Designing a minibinder against a MoaD/ThiS family protein

The target is a MoaD/ThiS family protein from Pseudomonadota, and the sequence used may be one domain of it. Proteins of this family are small sulfur carriers with a ubiquitin-like fold.

Target sequence: MKVRIKLISPLGRPPSGFDKFGAAAVDINSDATLADILARFELTRQEPYMTLVNGESIVASERDRHVMGDGDEVTIFPPIQGG

The binder is a 94-residue helical minibinder.

Starting binder sequence: DPEAEALVAEIEASLRELKRLGVDLSEWYIAVSIAKAKRRFVERLARELKELGSSDKKYKEKEEDFDMAMDQYLNTLKIILKALEKEIAKAKAQ

Co-folded model of the target and the binder:
Amino acid sequence: MKVRIKLISPLGRPPSGFDKFGAAAVDINSDATLADILARFELTRQEPYMTLVNGESIVASERDRHVMGDGDEVTIFPPIQGG
Amino acid sequence: DPEAEALVAEIEASLRELKRLGVDLSEWYIAVSIAKAKRRFVERLARELKELGSSDKKYKEKEEDFDMAMDQYLNTLKIILKALEKEIAKAKAQ
């Protein structure tokens, strides 16, 4: 199934594979969770970040059991890296 | 910019309401920090435009950079506010 990822970066260009708005479509297994998607972007529990699924906040403790649906949109507010 | 100021005021009010409802704001402050970084970038571009002056041949290019940064900043504020409104509604329904 396909989901859309939107990365809200504080500065600079979106990463390779994302369009000019910071969005990318990715193919995932039908039983994939939000945690599975975030692991692909190396977003682990070492630093805090925020995620929305279809505009709704899914907190860190629920990401392992949040099963994704086809056409879902994930918005990621990544941690701000030090300079 | 009056639209950005209005959105920031609504975001701040929404965060106060979530706090009153007992919602942990730790992750929400991450989103706010990103919005603040975007505001600083917009402000830097505005200063650079003022320093260039409208007769400089690079002025139009810098103006386009500013407009894009402002649009991205406003869009980020709108995303945060809409998500806050959903969270408040969810918290009140429980």

The target's site combines strand residues (K6, M50, L52, T75, F77) with surrounding loops that include I8 to G12, K20, F21, P48, Y49 and N54 to S57. It is largely greasy, with charge at K6, K20 and E56. In the starting design, binder helix 2 set W28 on the target's M50, I30 on P48, Y49 and F77, and I34 on F77 and its neighbors. Binder helix 3 added I80 on F77, A83 on L52, and K86 hydrogen-bonded to the backbone of N54.

No binding was measured for this document: structures and effects alike are computed predictions. Each candidate below was compared with the baseline, the best design up to that point.

1. The first candidate was I30L/A31N/Q72D. In the baseline, I30 lay against the target's P48, Y49 and F77, A31 against F77, and Q72 only grazed K20. Under I30L/A31N/Q72D, predicted affinity for the target went down sharply, and the starting design remained the baseline. The model could not place this binder reliably, so no new contacts can be read. One likely factor is polar N31 facing greasy F77, though the three swaps were not separated.

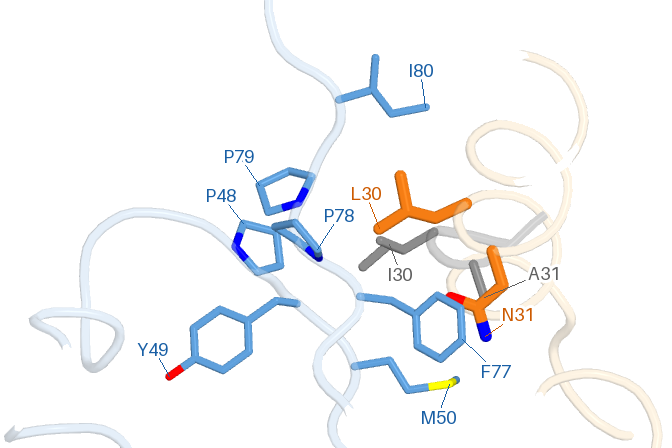
Binder swaps I30L and A31N near the target's P48, Y49, M50 and F77, with the old side chains gray, the new ones orange and the target's residues blue. Throughout, dashed lines are the polar contacts of just the one model drawn; a bond that most other predictions lack is treated as absent in the text.

2. Next came F41Y/N75Q/K82N. F41 packed against the target's L11, N75 brushed K6, and K82 had no lasting contact. The F41Y/N75Q/K82N variant was a keeper, predicted to bind the target better, and it became the baseline. Y41 stayed on L11, Q75 held nothing steadily, and N82 just reached G55. These small changes do not explain the gain.

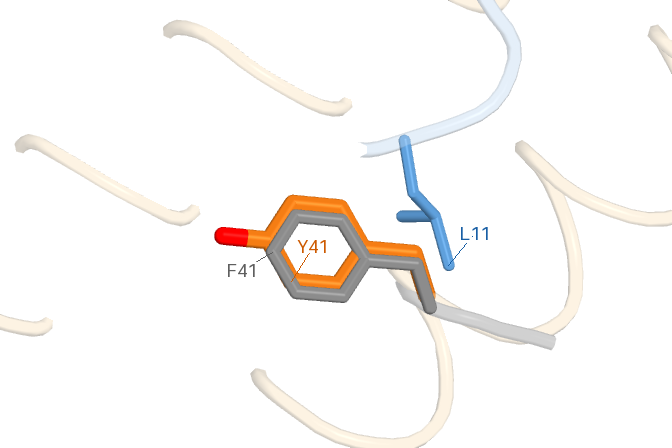
Binder swap F41Y beside the target's L11.

3. This candidate was E27D/M68L/D71A. E27 packed on the target's M50 and V59, hydrogen-bonded to the backbone of A60 and formed a salt bridge with R63; M68 and D71 touched nothing steadily. On the matter of E27D/M68L/D71A, predicted binding improved, and the trio was carried forward. D27 kept only M50, but L68 now packed on K20 and F21, and A71 on F21. Unchanged Q72 also gained F21 and a hydrogen bond to K20's backbone. Greasy contact around F21 probably outweighed the lost polar contacts of E27.

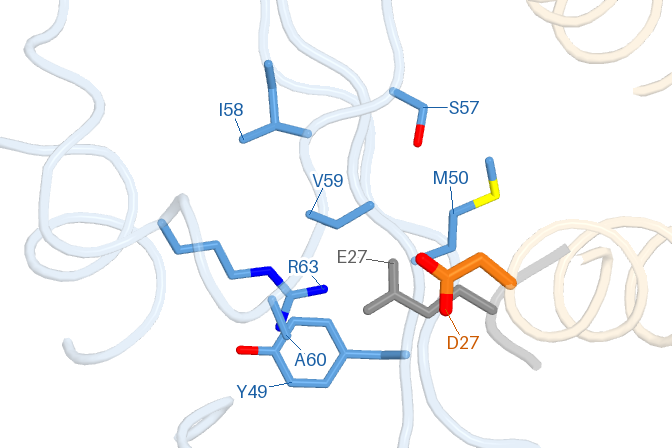
Binder swap E27D near the target's M50, V59, A60 and R63.

4. Four swaps followed: A37V/Q75L/I80V/A83L. A37 grazed the target's P10, Q75 packed on F21, I80 on F77, and A83 on L52. The combination rendered the binder far less sticky toward the target, by prediction, and the baseline stood. V37 reached P10 and I80, L75 and V80 kept their partners, and L83 spread over L52, G55, T75 and F77, while K86 lost its hydrogen bond to N54's backbone. Perhaps the bulkier L83 fitted poorly, but more contact clearly did not mean better predicted binding.

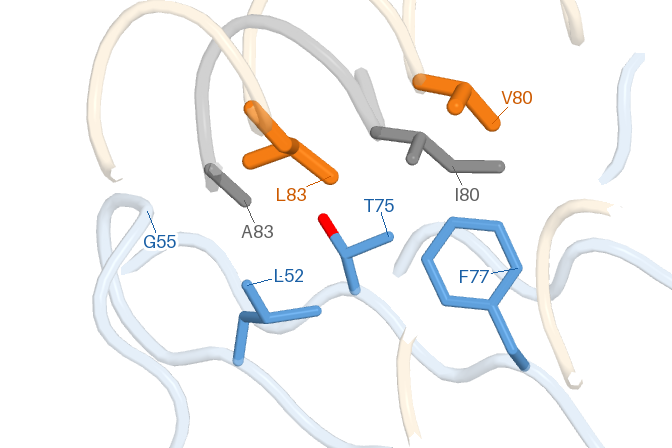
Binder swaps A83L and I80V near the target's L52, G55, T75 and F77.

5. The candidate D27E/I34V/K38R/A71D altered four contact positions. D27 packed on the target's M50, I34 on P10, F77, P78 and I80, and A71 on F21, while K38 hydrogen-bonded to the backbone of S9. Under these swaps, predicted affinity went down, and the baseline was kept. E27 regained V59, A60 and R63, and R38 kept S9 while adding I8 and P10. V34, however, gave up P10 and P78, and D71 held nothing, as L68 and Q72 also came away from F21. A charged D71 probably suited that greasy patch poorly.

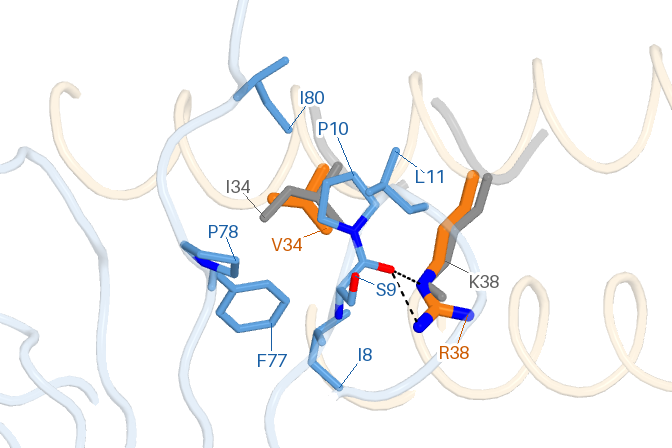
Binder swaps I34V and K38R near the target's I8, S9, P10, F77 and P78.

6. Here the swaps were Y41F/L68Y/A71L/Q75Y. Y41 sat near the target's L11 and G12, L68 packed on K20 and F21, and A71 and Q75 both packed on F21. The Y41F/L68Y/A71L/Q75Y variant was a drop, predicted to bind the target worse. F41 still packed on L11, but Y68 only skimmed F21, L71 and Y75 lost it, and Q72 let go of K20 and F21. Three larger side chains may have crowded this patch.

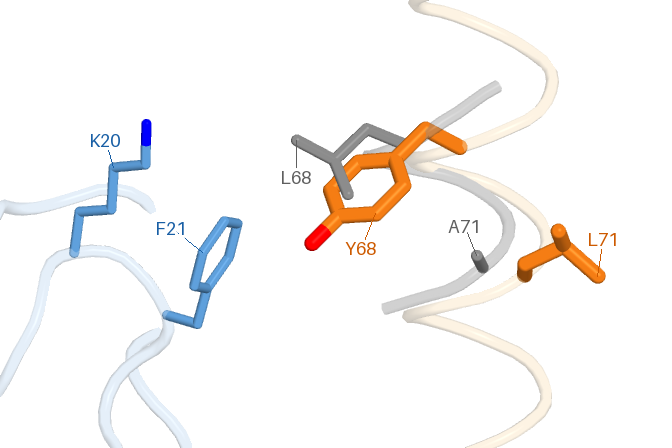
Binder swaps L68Y and A71L near the target's K20 and F21.

7. A37V/Q72E/Q75R/A83K came next. A37 grazed the target's P10, Q72 packed on F21 and hydrogen-bonded to K20's backbone, Q75 packed on F21, and A83 on L52. On the matter of A37V/Q72E/Q75R/A83K, predicted binding suffered badly, and the baseline was unchanged. No trustworthy placement emerged, so contacts cannot be compared. Long, charged K83 opposite greasy L52 is a plausible contributor.

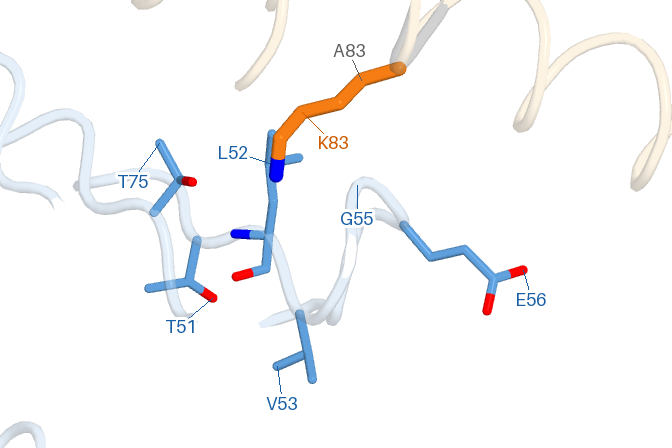
Binder swap A83K, laid onto the earlier design's pose, near the target's L52, G55 and T75.

8. The candidate S14N/S33N/E85K touched the interface lightly. S33 packed on the target's I80, while S14 and E85 had no steady target contact. Together, the swaps rendered the binder no more or less sticky toward the target, by prediction, and they were not carried forward. N33 barely met I80, and N14 and K85 still touched nothing. With two swaps off the interface, a flat result is unsurprising.

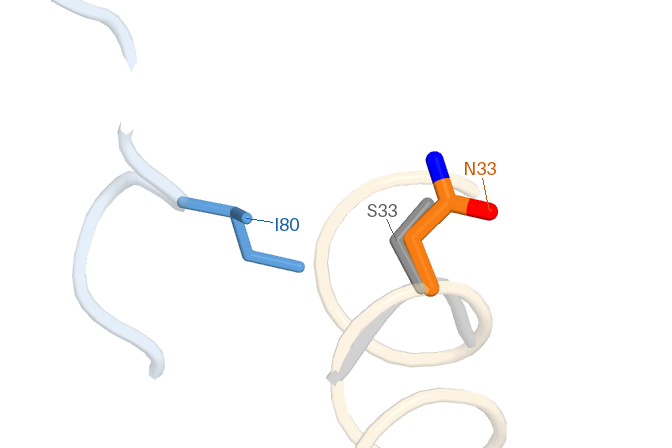
Binder swap S33N beside the target's I80.

9. Then came I30V/Q72Y/I80V. I30 packed on the target's P48 and Y49, Q72 on F21 with a hydrogen bond to K20's backbone, and I80 on F77. Under I30V/Q72Y/I80V, predicted affinity went down steeply, and the baseline held. Y72 hydrogen-bonded to the backbones of L7 and S9 and packed on I8, G12, R13, P14 and F21; V30 met P48 and F77, and V80 kept F77. The two trimmed isoleucines may have cost greasy packing, but the contacts do not account for so large a loss.

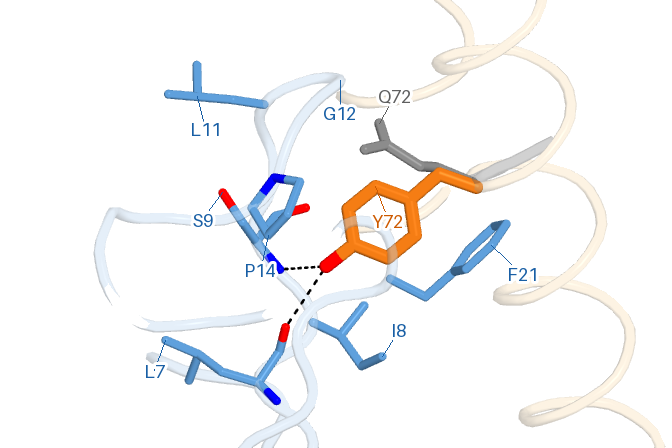
Binder swap Q72Y near the target's L7, I8, S9, G12 and F21.

10. I30E/I34L/A71G/A83V was tried next. I30 packed on the target's P48 and Y49, I34 on P10, F77, P78 and I80, A71 on F21, and A83 on L52. The variant was a drop, predicted to bind far worse. Its placement was unreliable, leaving no contacts to interpret. Charged E30 against a largely greasy surface is a likely problem, though not an isolated one.

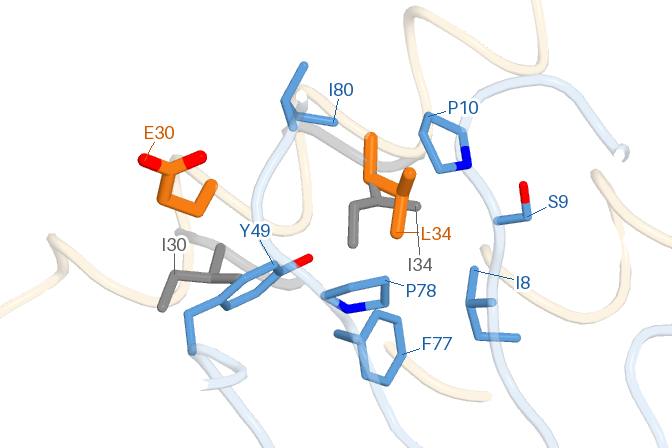
Binder swaps I34L and I30E near the target's P10, Y49, F77 and P78.

11. The next candidate, A71G/Q75M/I80Y, changed helix 3 alone. A71 and Q75 packed on the target's F21, and I80 on F77. On the matter of A71G/Q75M/I80Y, predicted binding suffered greatly, and the baseline remained. M75 packed on both K6 and F21, but G71 and Y80 had no lasting contact. Losing the greasy I80 contact with F77 probably mattered.

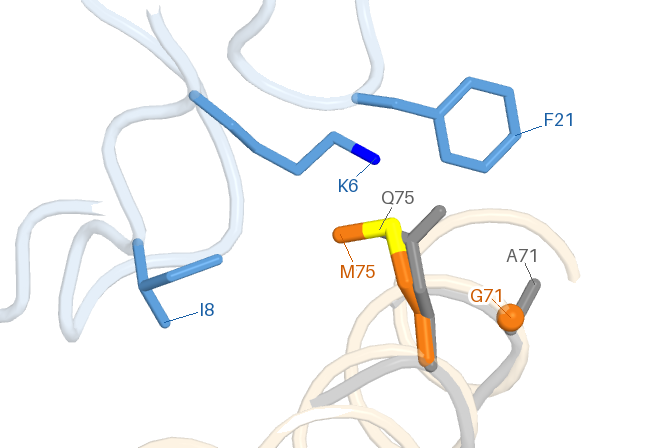
Binder swaps Q75M and A71G near the target's K6, I8 and F21.

12. D27E/Q72Y/I80W followed. D27 packed on the target's M50, Q72 on F21 with a hydrogen bond to K20's backbone, and I80 on F77. These swaps rendered the binder much less sticky toward the target, by prediction, so none was kept. E27 stayed on M50, and Y72 kept F21 while hydrogen-bonding to the backbones of L7 and S9, but W80 found no steady partner. Tryptophan was probably too large for the place I80 had filled.

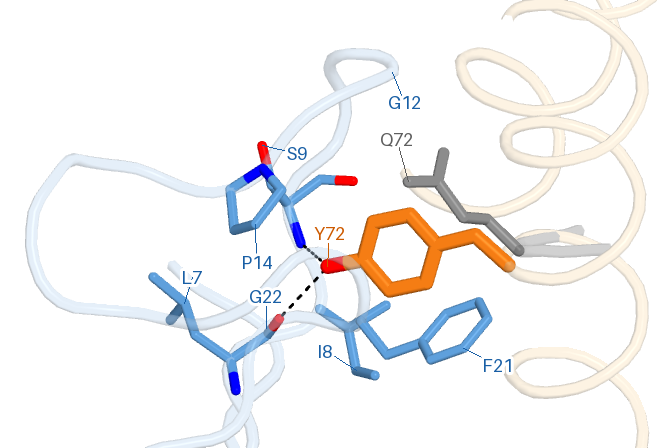
Binder swap Q72Y near the target's L7, S9, G12 and F21.

13. This candidate, D27E/L68M/A71D/Q75D, brought in three acids. D27 packed on the target's M50, L68 on K20 and F21, and A71 and Q75 on F21. Under D27E/L68M/A71D/Q75D, predicted affinity went down, and the baseline stayed. New salt bridges joined E27 to R63, D71 to K20 and D75 to K6, yet M68 barely reached K20 and Q72 left F21. The added charge pairs apparently did not repay the weaker greasy packing.

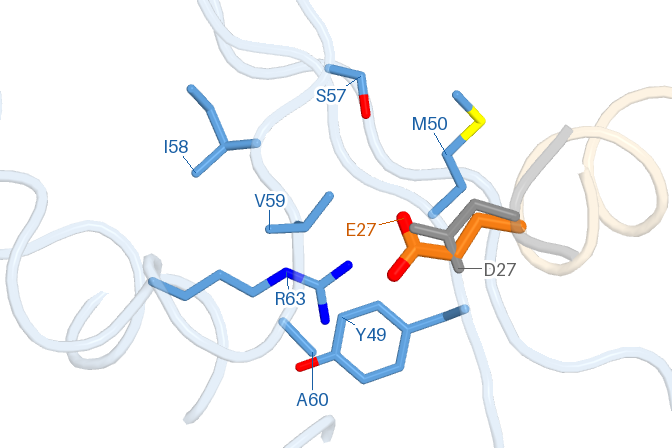
Binder swap D27E near the target's M50, V59, A60 and R63.

14. D1S/S33N/K38S/Q72I was next. D1 touched nothing steadily, S33 packed on the target's I80, K38 hydrogen-bonded to S9's backbone, and Q72 packed on F21 with a hydrogen bond to K20's backbone. The D1S/S33N/K38S/Q72I variant was a keeper, predicted to bind better, and it became the baseline. S38 packed on P10, I72 stayed on F21, N33 grazed I80, and S1 remained free. Isoleucine's greasy side chain suits F21, which may have offset two lost hydrogen bonds.

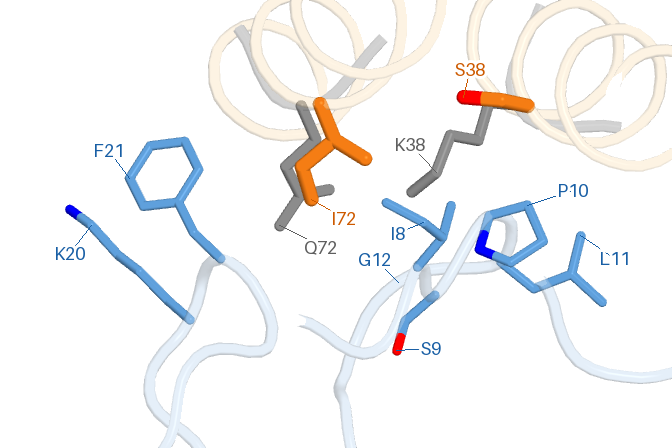
Binder swaps Q72I and K38S near the target's S9, P10, K20 and F21.

15. D27E/I30V/L68Q was then tested. D27 packed on the target's M50, I30 on P48, Y49 and M50, and L68 on K20 and F21. On the matter of D27E/I30V/L68Q, predicted binding suffered, and the baseline stood. E27 recovered V59, A60's backbone and R63, but V30 lost M50, and Q68 exchanged its packing for a hydrogen bond to K20's backbone. Reduced greasy contact is the likelier reason.

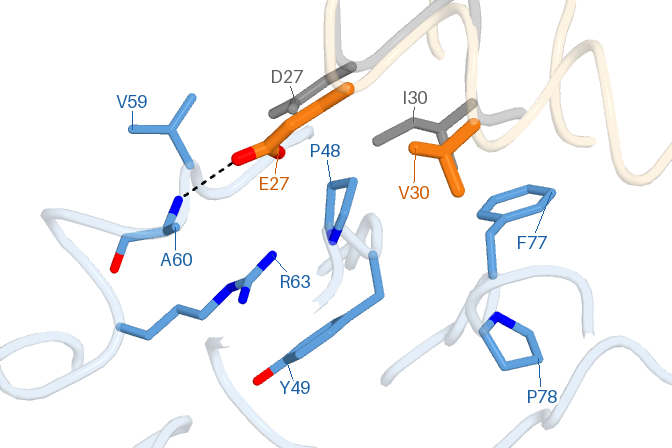
Binder swaps D27E and I30V near the target's P48, Y49, V59, A60 and R63.

16. A31V/Y41D/I80K/A83I came next. A31 and I80 packed on the target's F77, Y41 on L11, and A83 on L52. The combination rendered the binder far less sticky toward the target, by prediction, and was set aside. The binder settled in a different pose: D41 hydrogen-bonded to S57, I83 skimmed P10 and L11, and V31 and K80 held nothing. Charge at 41 and 80, where greasy neighbors had been, probably disfavored the original arrangement.

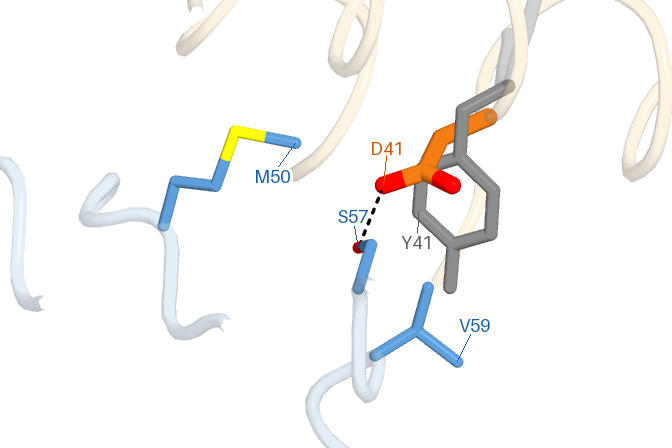
Binder swap Y41D, with the old binder laid onto the new pose, near the target's M50, S57 and V59.

17. The candidate D27M/Y41L/E87Q also included a position at the edge of the interface. D27 packed on the target's M50, Y41 on L11, and E87 just met S57. Under D27M/Y41L/E87Q, predicted affinity went down markedly, and the baseline was retained. No dependable pose came out, so the contacts offer no explanation.

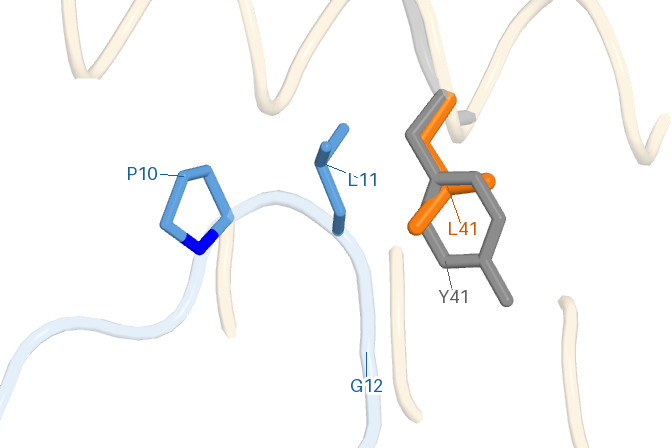
Binder swap Y41L, laid onto the earlier design's pose, near the target's P10, L11 and G12.

The overall best was therefore the candidate from paragraph 14, which also carried the swaps from paragraphs 2 and 3. It was predicted to bind far better than the starting design, with a confidently modelled interface.

Final binder sequence: SPEAEALVAEIEASLRELKRLGVDLSDWYIAVNIAKASRRYVERLARELKELGSSDKKYKEKEEDFDLAMAIYLQTLKIILNALEKEIAKAKAQ

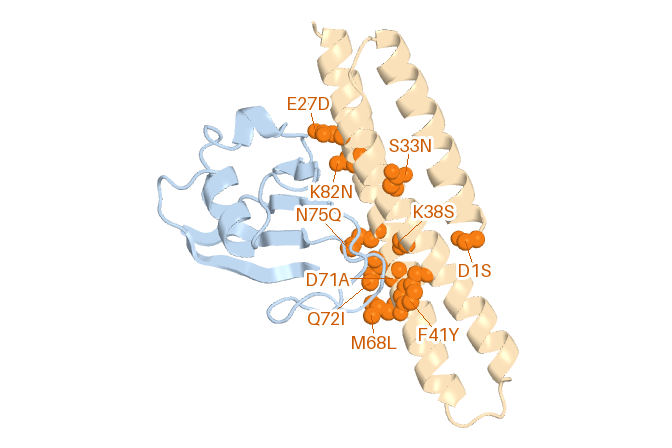
The whole final complex, with the target pale blue, the binder pale orange, and the side chains that differ from the start shown as orange spheres.

What this target wants from a binder, as far as the predictions favor anything, is a greasy, closely fitted pair of helices. On helix 2, isoleucine at 30 and 34 covers the target's P48, Y49, M50 and F77, and every candidate that replaced either one lost ground. Small alanines at 31 and 37 also seem best left alone. Position 41 favors tyrosine beside L11, and position 27 favors aspartate: glutamate reached more partners, yet always arrived in losing combinations.

On helix 3, I80 against F77 and A83 against L52 look least tolerant, since every candidate that changed either was predicted far worse. Around F21, the predictions favor leucine at 68, alanine at 71 and isoleucine at 72, with glutamine at 75 near K6. Acids at 71, 72 or 75 appeared only in losing candidates, even where they paired with a lysine. K86, bonded to N54's backbone, and W28, on M50, were never varied.

Avoid charge against the greasy center, extra bulk at the alanines, and counting contacts as proof of affinity. Because swaps always came in groups, these lessons describe tendencies, not the proven effect of any single residue.